Minibinder design against a Mucilaginibacter DUF7684 family protein

The target is a DUF7684 family protein from Mucilaginibacter.

Target sequence: MEELGVINNRKLSYQKYATDINWEQAPPNSNWVAVVVVNDSNRSVLRELSNKLINSNACYVCCAGLQSELLHDMIDDEIVFREVDIENSHLPPFDIITTWDTNIDDALWYAVFTAKHDTEIIDVVVCSDTTNLDIEERVRILKEPIK

Starting binder: SPPITLHDVKSAFRRFLRVVFEQAPEGFDEEEFDEEFEELKEILLEYVNPENKEEAEELLEEFKDVAMKVVKGEASREELKYHFVRNMAVAYRR

Structure prediction before any mutation:
């Protein structure tokens, strides 16, 4: 996981998604926000992402990219099912807030400056299904003043 | 009365699935199952686009059949989840 600095009192980090990602054993700090960039993932990867995000107690999931609405819907479906499921019923002790946006930079801005939760947000983890995200440039733009 | 929302659809599925999962085979209340299913059906069919109503009804009847098999121990919760997701996909096509 690559650290990107601190903006708006939130620690930003980046991690390319891989199927062996283990947020459950080495989670981000409590009360973390995920910015999940998905552009070209098959449904099994999206389903795996949904499960890992819920299992690791992300409090806010900002889905971004071409598949952002699909991932958002899959997470919501999983939450609904877990609310009544007997065998796999893990949900965090708070409501998971989910959003989606096809524009990656808008999703990043939202996660860093706009997203609010009943608990204090300390960490923002950017996770992407592609290696060509240019995350350092996007963070640099995020630091520019608004006109 | 206000129009049916996606939240209403999700709530109706939650209520129905709760009946399926909270009942032991010996204590199964078929009347409650049928009543919650019919309410779910009304809500979903009012919500979906008119061109998708026939598909939605067909998928929802398959979902009901799998739900009854789960109650009887003849199908898995994973099978029911698969059918739940298929039904939600029709709701998302607005």

All structures here are computed, and every effect on binding is a judgment drawn from a modelled interface rather than a measurement.

The first variant makes the edits Y82D and V85M in binder helix 4, and the modelled interface improves. Y82 has no lasting contact with the target, whereas D82 forms a salt bridge with target R47. V85 only grazes target D77, but the longer methionine lies against target D77 and E78. Charge pairing and closer packing could both contribute. This variant becomes the parent.

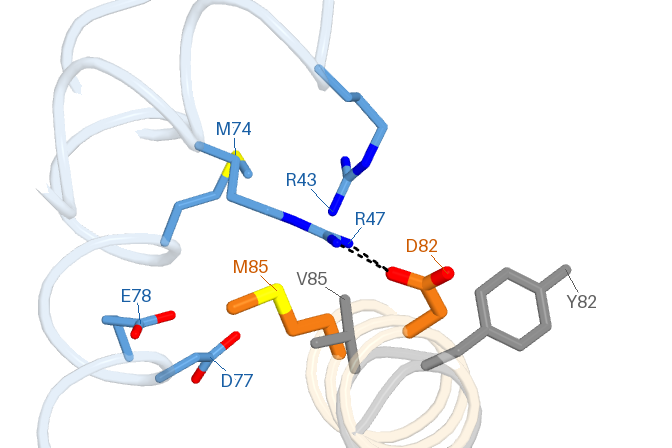
Y82D and V85M near target R43, R47, M74, D77 and E78, with old side chains in gray, new ones in orange and target residues in blue. Dashes in these pictures mark polar contacts in a single prediction; the text follows the consensus of the predictions, so the two can differ.

R77Y with D82F, both in helix 4, is predicted to be severely damaging. Binder R77 forms salt bridges with target D85 and E87, while tyrosine merely rests against E87. F82 gives up the bridge to target R47 and finds no other partner. Both edits replace a complementary charge with an uncharged ring, which probably explains the loss.

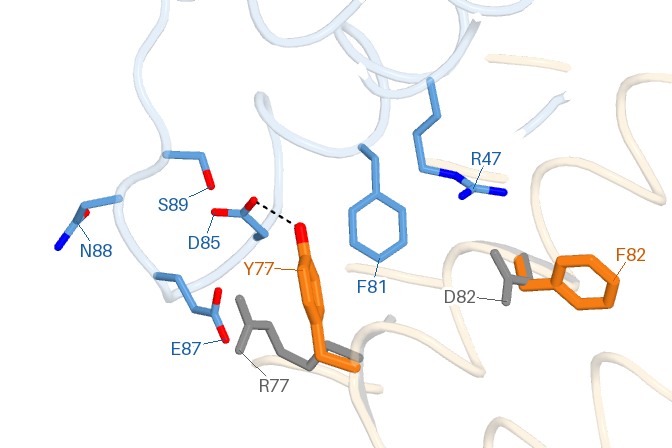
R77Y and D82F with target R47, F81, D85, E87, N88 and S89.

With K10R in helix 1 and K81R in helix 4, the modelled interface deteriorates. R10 extends the lysine's pairing with target D76 to D73 and D77. R81 keeps the bridge to target E78 but brings its positive charge close to target R47. That repulsion may outweigh the gains, so extra salt bridges are no guarantee of a better design.

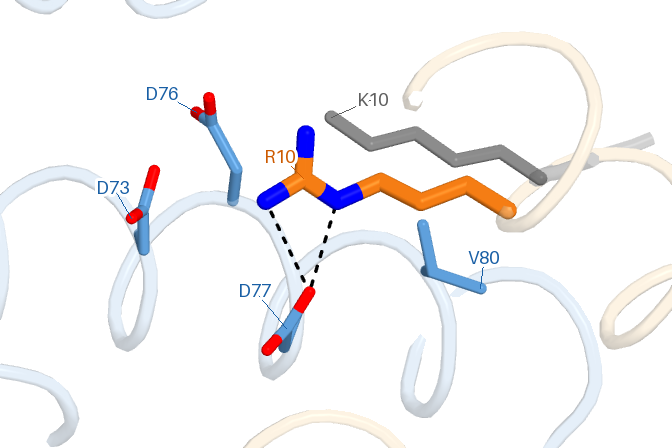
K10R with target D73, D76, D77 and V80.

Pairing F21Y in helix 1 with K81R is predicted to be highly damaging. In the parent, binder F21 sits against target F81, V84 and D85, and binder K81 against target E78 and F81. The variant cannot be placed reliably on the target, so no new contacts can be read. A hydroxyl may be unwelcome in the largely nonpolar site around F21, but the shared K81R edit also remains suspect.

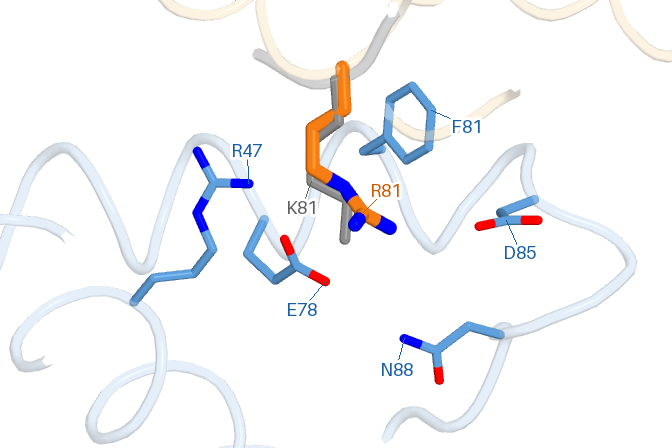
K81R with target R47, E78, F81, D85 and N88.

The modelled interface deteriorates with F21K and D82G. K21 leaves target F81, instead forming a salt bridge with target D85 and a hydrogen bond to the backbone of target V84. Binder L17 and R77 reach target I86, but R77 loses its bridge to D85, and G82 cannot pair with target R47. The new contacts apparently fail to make up for the lost aromatic packing and charge pairs.

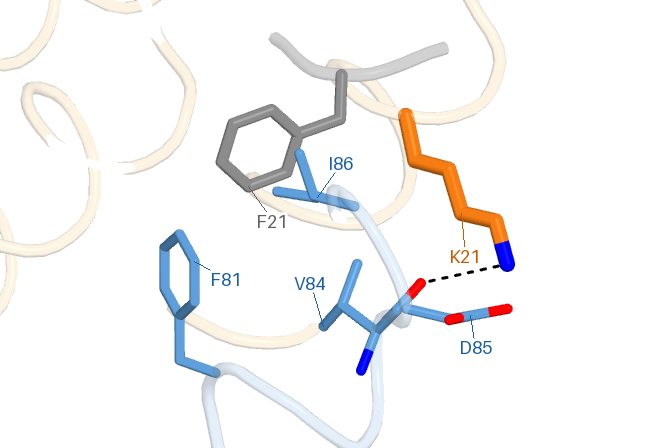
F21K with target F81, V84, D85 and I86.

R77L and K81S together are predicted to be very damaging. Leucine only brushes the target, losing the arginine's bridges to D85 and E87. S81 still touches target F81 and hydrogen-bonds to target R47, but no longer pairs with target E78. Removing these positive charges from helix 4 plausibly makes it a poorer match for an acidic surface.

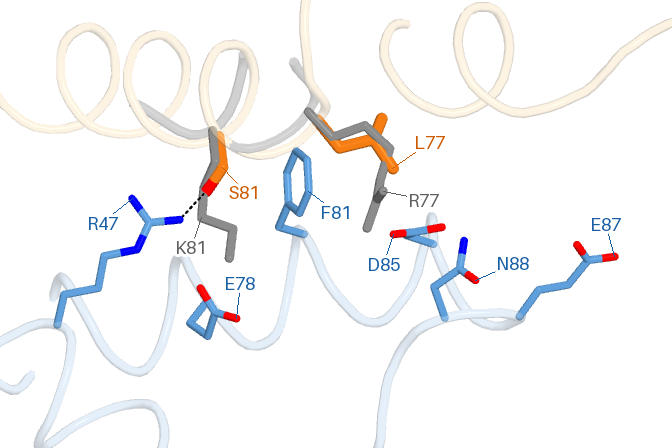
R77L and K81S with target R47, E78, F81, D85, E87 and N88.

For R18F in helix 1 with F84L in helix 4, the modelled interface deteriorates sharply. In the parent, R18 leans on target V84, and binder F84 covers target D77, V80 and F81. The variant has no dependable binding arrangement. Leucine may be too small to fill the ring's central place, although R18F could also contribute.

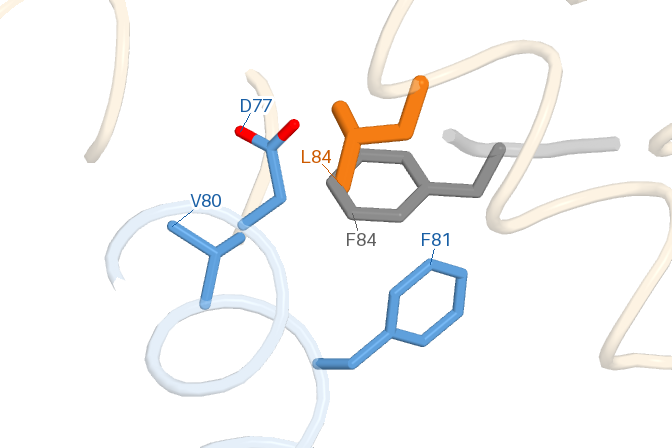
F84L with target D77, V80 and F81.

F21P plus Y92F, at the end of helix 4, is predicted to be strongly damaging. P21 loses the phenylalanine's contacts, and proline tends to disrupt helices. F92 lacks the hydroxyl that bonds Y92 to target D77, and only skims target V80. The binder shifts, with its K10 leaving target D76 for E83, as though it has lost its hold at both ends of the site.

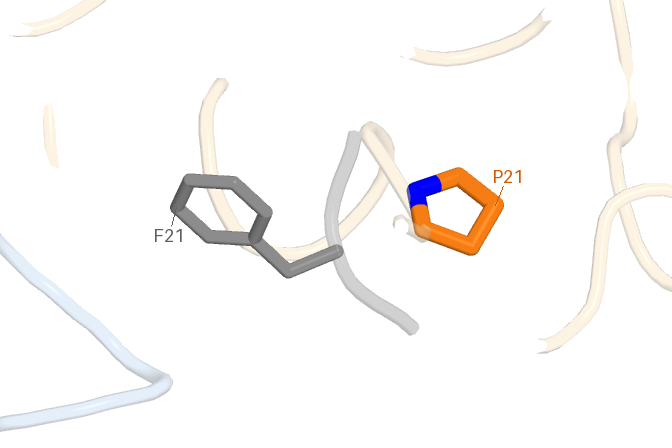
F21P, with the old binder laid onto the new pose and no target residue close enough to be drawn.

The helix 1 edits K10W and R14H are predicted to be damaging. W10 still touches target D76 and V80 but cannot form the lysine's salt bridge. H14 trades the arginine's bridge to target E83 for contact with target V84, which binder R18 no longer reaches. Packing alone seems a poor substitute for charge pairing here.

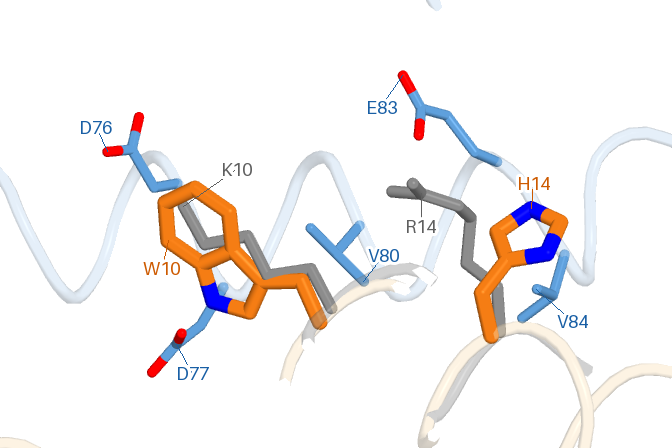
K10W and R14H with target D76, D77, V80, E83 and V84.

When K10I is combined with F21R, the modelled interface deteriorates badly. No trustworthy pose emerges, so any explanation rests on the parent's contacts. Isoleucine cannot form a salt bridge with target D76, and arginine puts a charge where a ring lay against target F81 and V84. Either could be responsible.

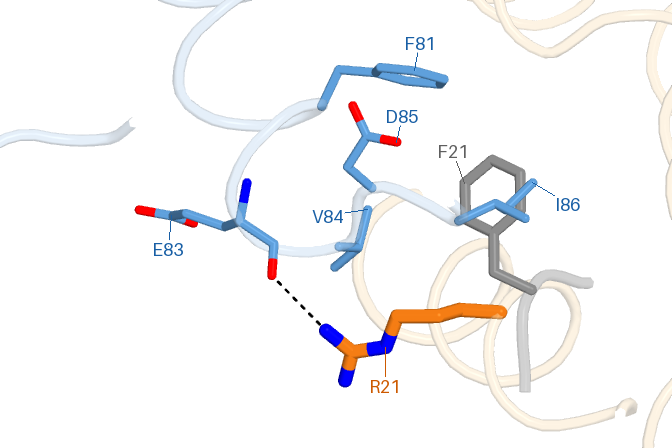
F21R with target F81, E83, V84, D85 and I86.

R18Y with Y92R is predicted to be advantageous. Y18 has only a glancing contact with target V84, less than the arginine had. At position 92, the tyrosine's hydrogen bond to target D77 gives way to salt bridges with target D73, D76 and D77. A positive group amid this acidic cluster is the likelier source of the gain, though the edits are not tested separately. This variant becomes the parent.

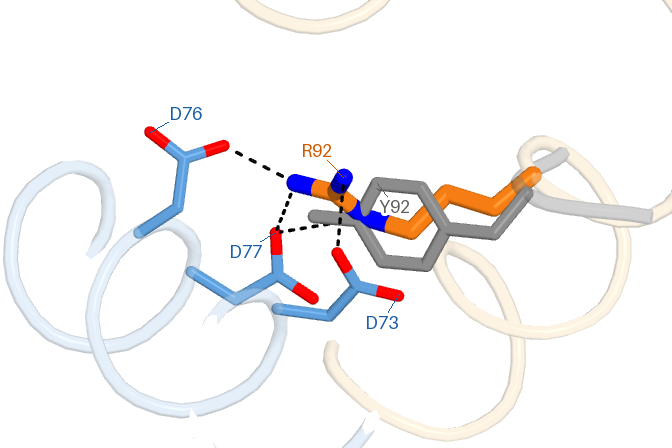
Y92R with target D73, D76 and D77.

With R77K and R92K, the modelled interface deteriorates greatly. K77 keeps the bridge to target D85 but loses E87, which now lies near the like-charged binder E22. K92 pairs with target D73 and D77 but not D76. Both positions stay positive, and these modest contact changes do not readily explain so large a loss.

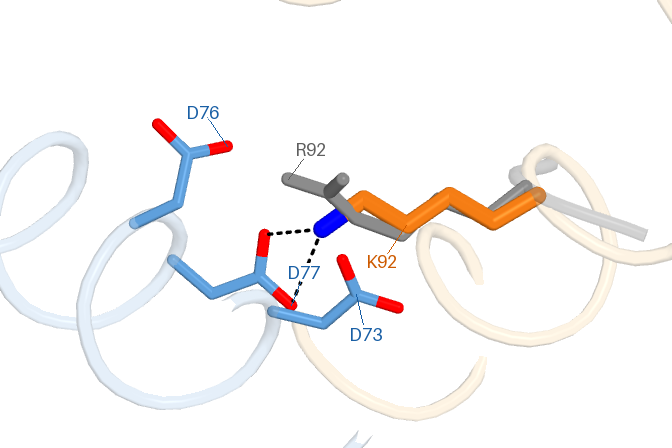
R92K with target D73, D76 and D77.

R77K alongside F84Y is predicted to be tolerated, with little net change. K77 again holds target D85 without E87. Y84 stays against target D77 and V80 but loses target F81. Unless F84Y is compensating, this suggests that the previous loss owes more to R92K, or to the two lysines together, than to R77K alone. The parent stays as it is.

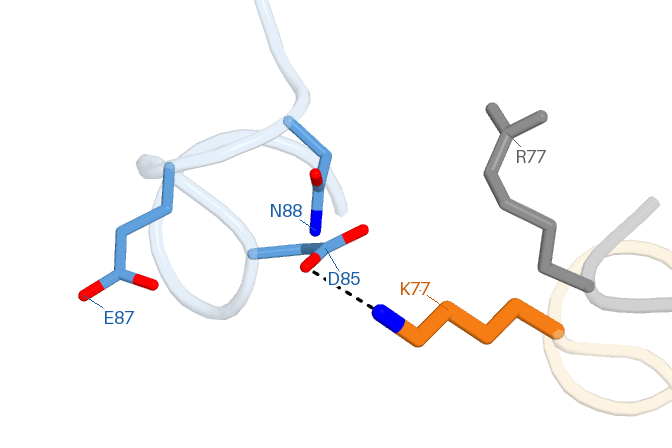
R77K with target D85, E87 and N88.

The modelled interface is essentially unchanged by M85F and R92H. F85 keeps the methionine's contacts with target D77 and E78 and also reaches target R47 and M74. H92 replaces the arginine's salt bridges with a hydrogen bond to target D77, while staying against D73. The edits may offset each other, or each may be close to neutral. Neither is carried forward from this variant.

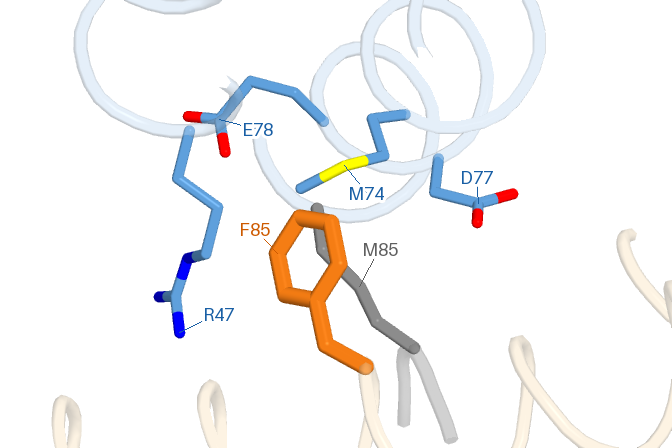
M85F with target R47, M74, D77 and E78.

K10R together with R14L is predicted to be damaging. R10 keeps the bridge to target D76 but loses V80, and binder R92 no longer pairs with D76. L14 touches only target V84, giving up V80 and the bridge to E83. Binder E78 gains a bridge to target R47, evidently without offsetting these losses. As with R14H, losing the partner for target E83 is a plausible cause.

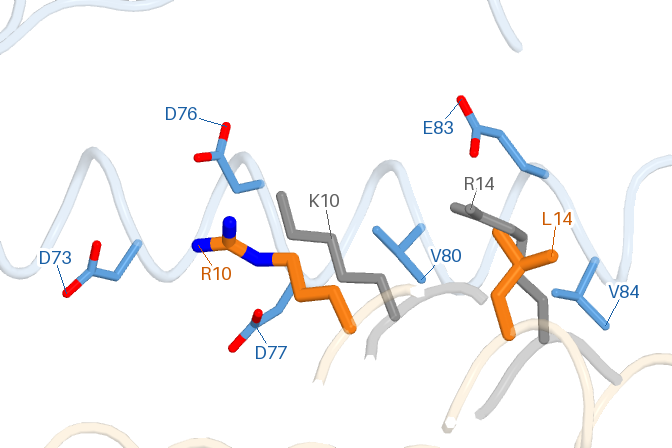
K10R and R14L with target D73, D76, D77, V80, E83 and V84.

Combining K81E with D82G makes the modelled interface deteriorate steeply. E81 takes over the bridge to target R47, which G82 scarcely contacts, but it also places a negative charge beside target E78, the lysine's former partner. Binder R77 and R92 lose their bridges to target E87 and D76, respectively. An acid facing R47 apparently fits better at position 82 than at 81.

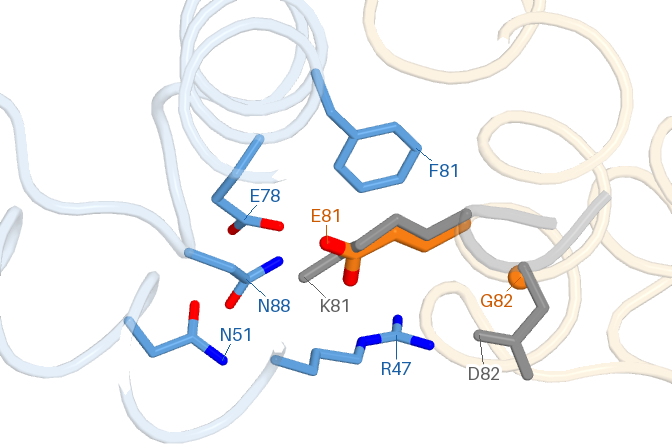
K81E and D82G with target R47, N51, E78, F81 and N88.

P25K, at the end of helix 1, with R92H is predicted to be advantageous. P25 makes no regular contact, and K25 only just reaches target E87. H92 exchanges the arginine's salt bridges for hydrogen bonds to target D73 and D77. Elsewhere, binder E78 pairs with target R47 and binder M85 reaches target M74, while binder K10 and R77 lose their bridges to target D76 and E87, and binder K81 nears the like-charged target R82. These mixed changes do not clearly explain the gain or assign it to either edit. Both are carried forward.

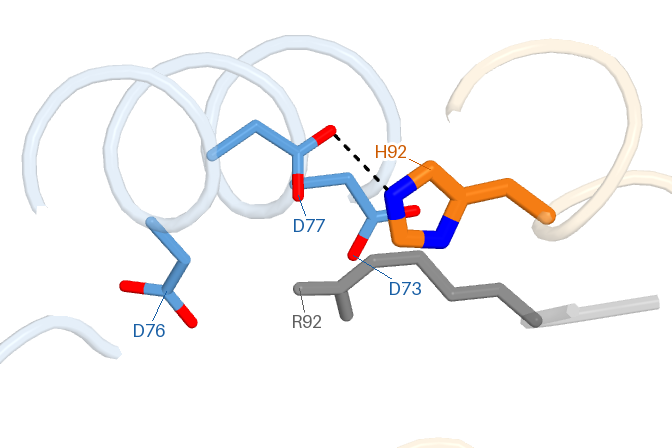
R92H with target D73, D76 and D77.

That variant is the best overall, carrying R18Y, P25K, Y82D, V85M and Y92H relative to the start. Its interface is predicted with confidence and is computed to be far better than the starting one.

Final binder: SPPITLHDVKSAFRRFLYVVFEQAKEGFDEEEFDEEFEELKEILLEYVNPENKEEAEELLEEFKDVAMKVVKGEASREELKDHFMRNMAVAHRR

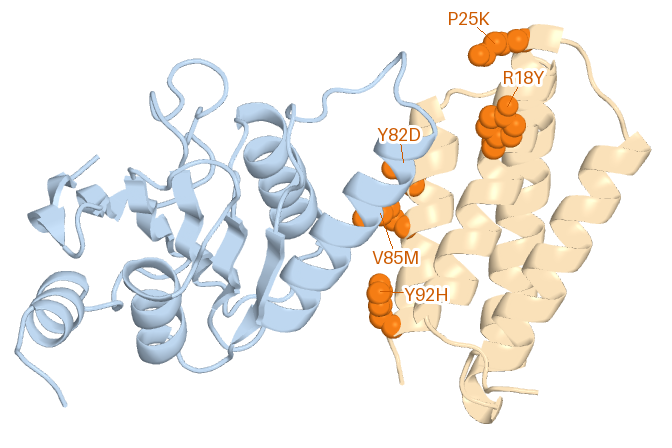
The final complex, with the target in pale blue, the binder in pale orange and side chains that differ from the start as orange spheres.

The predictions favor a nonpolar center ringed by matched polar groups, though with every edit made in a pair, single-position preferences remain inferences. Binder L17, F21, L80 and F84 cover the patch formed by target V80, F81 and V84. Phenylalanine is favored at 21, and an aromatic ring at 84. Methionine, or perhaps phenylalanine, suits position 85 near target M74 and D77, which binder M88 also contacts.

Around that center, the predictions favor arginine at binder position 14 for target E83, arginine or possibly lysine at 77 for target D85, and lysine at 81 for target E78. Target R47 is matched by the acidic binder residues E78 and D82. At position 92, histidine or arginine suits target D73 and D77. Every variant that replaces binder K10 fares worse, although its bridge to target D76 is absent from the final model.

The changes to avoid, by these predictions, are replacing binder F21, shrinking F84, removing the charges at 14, 77 or 82, and putting an acid at 81. Swaps between lysine and arginine also call for caution, since keeping the charge does not ensure the same predicted binding.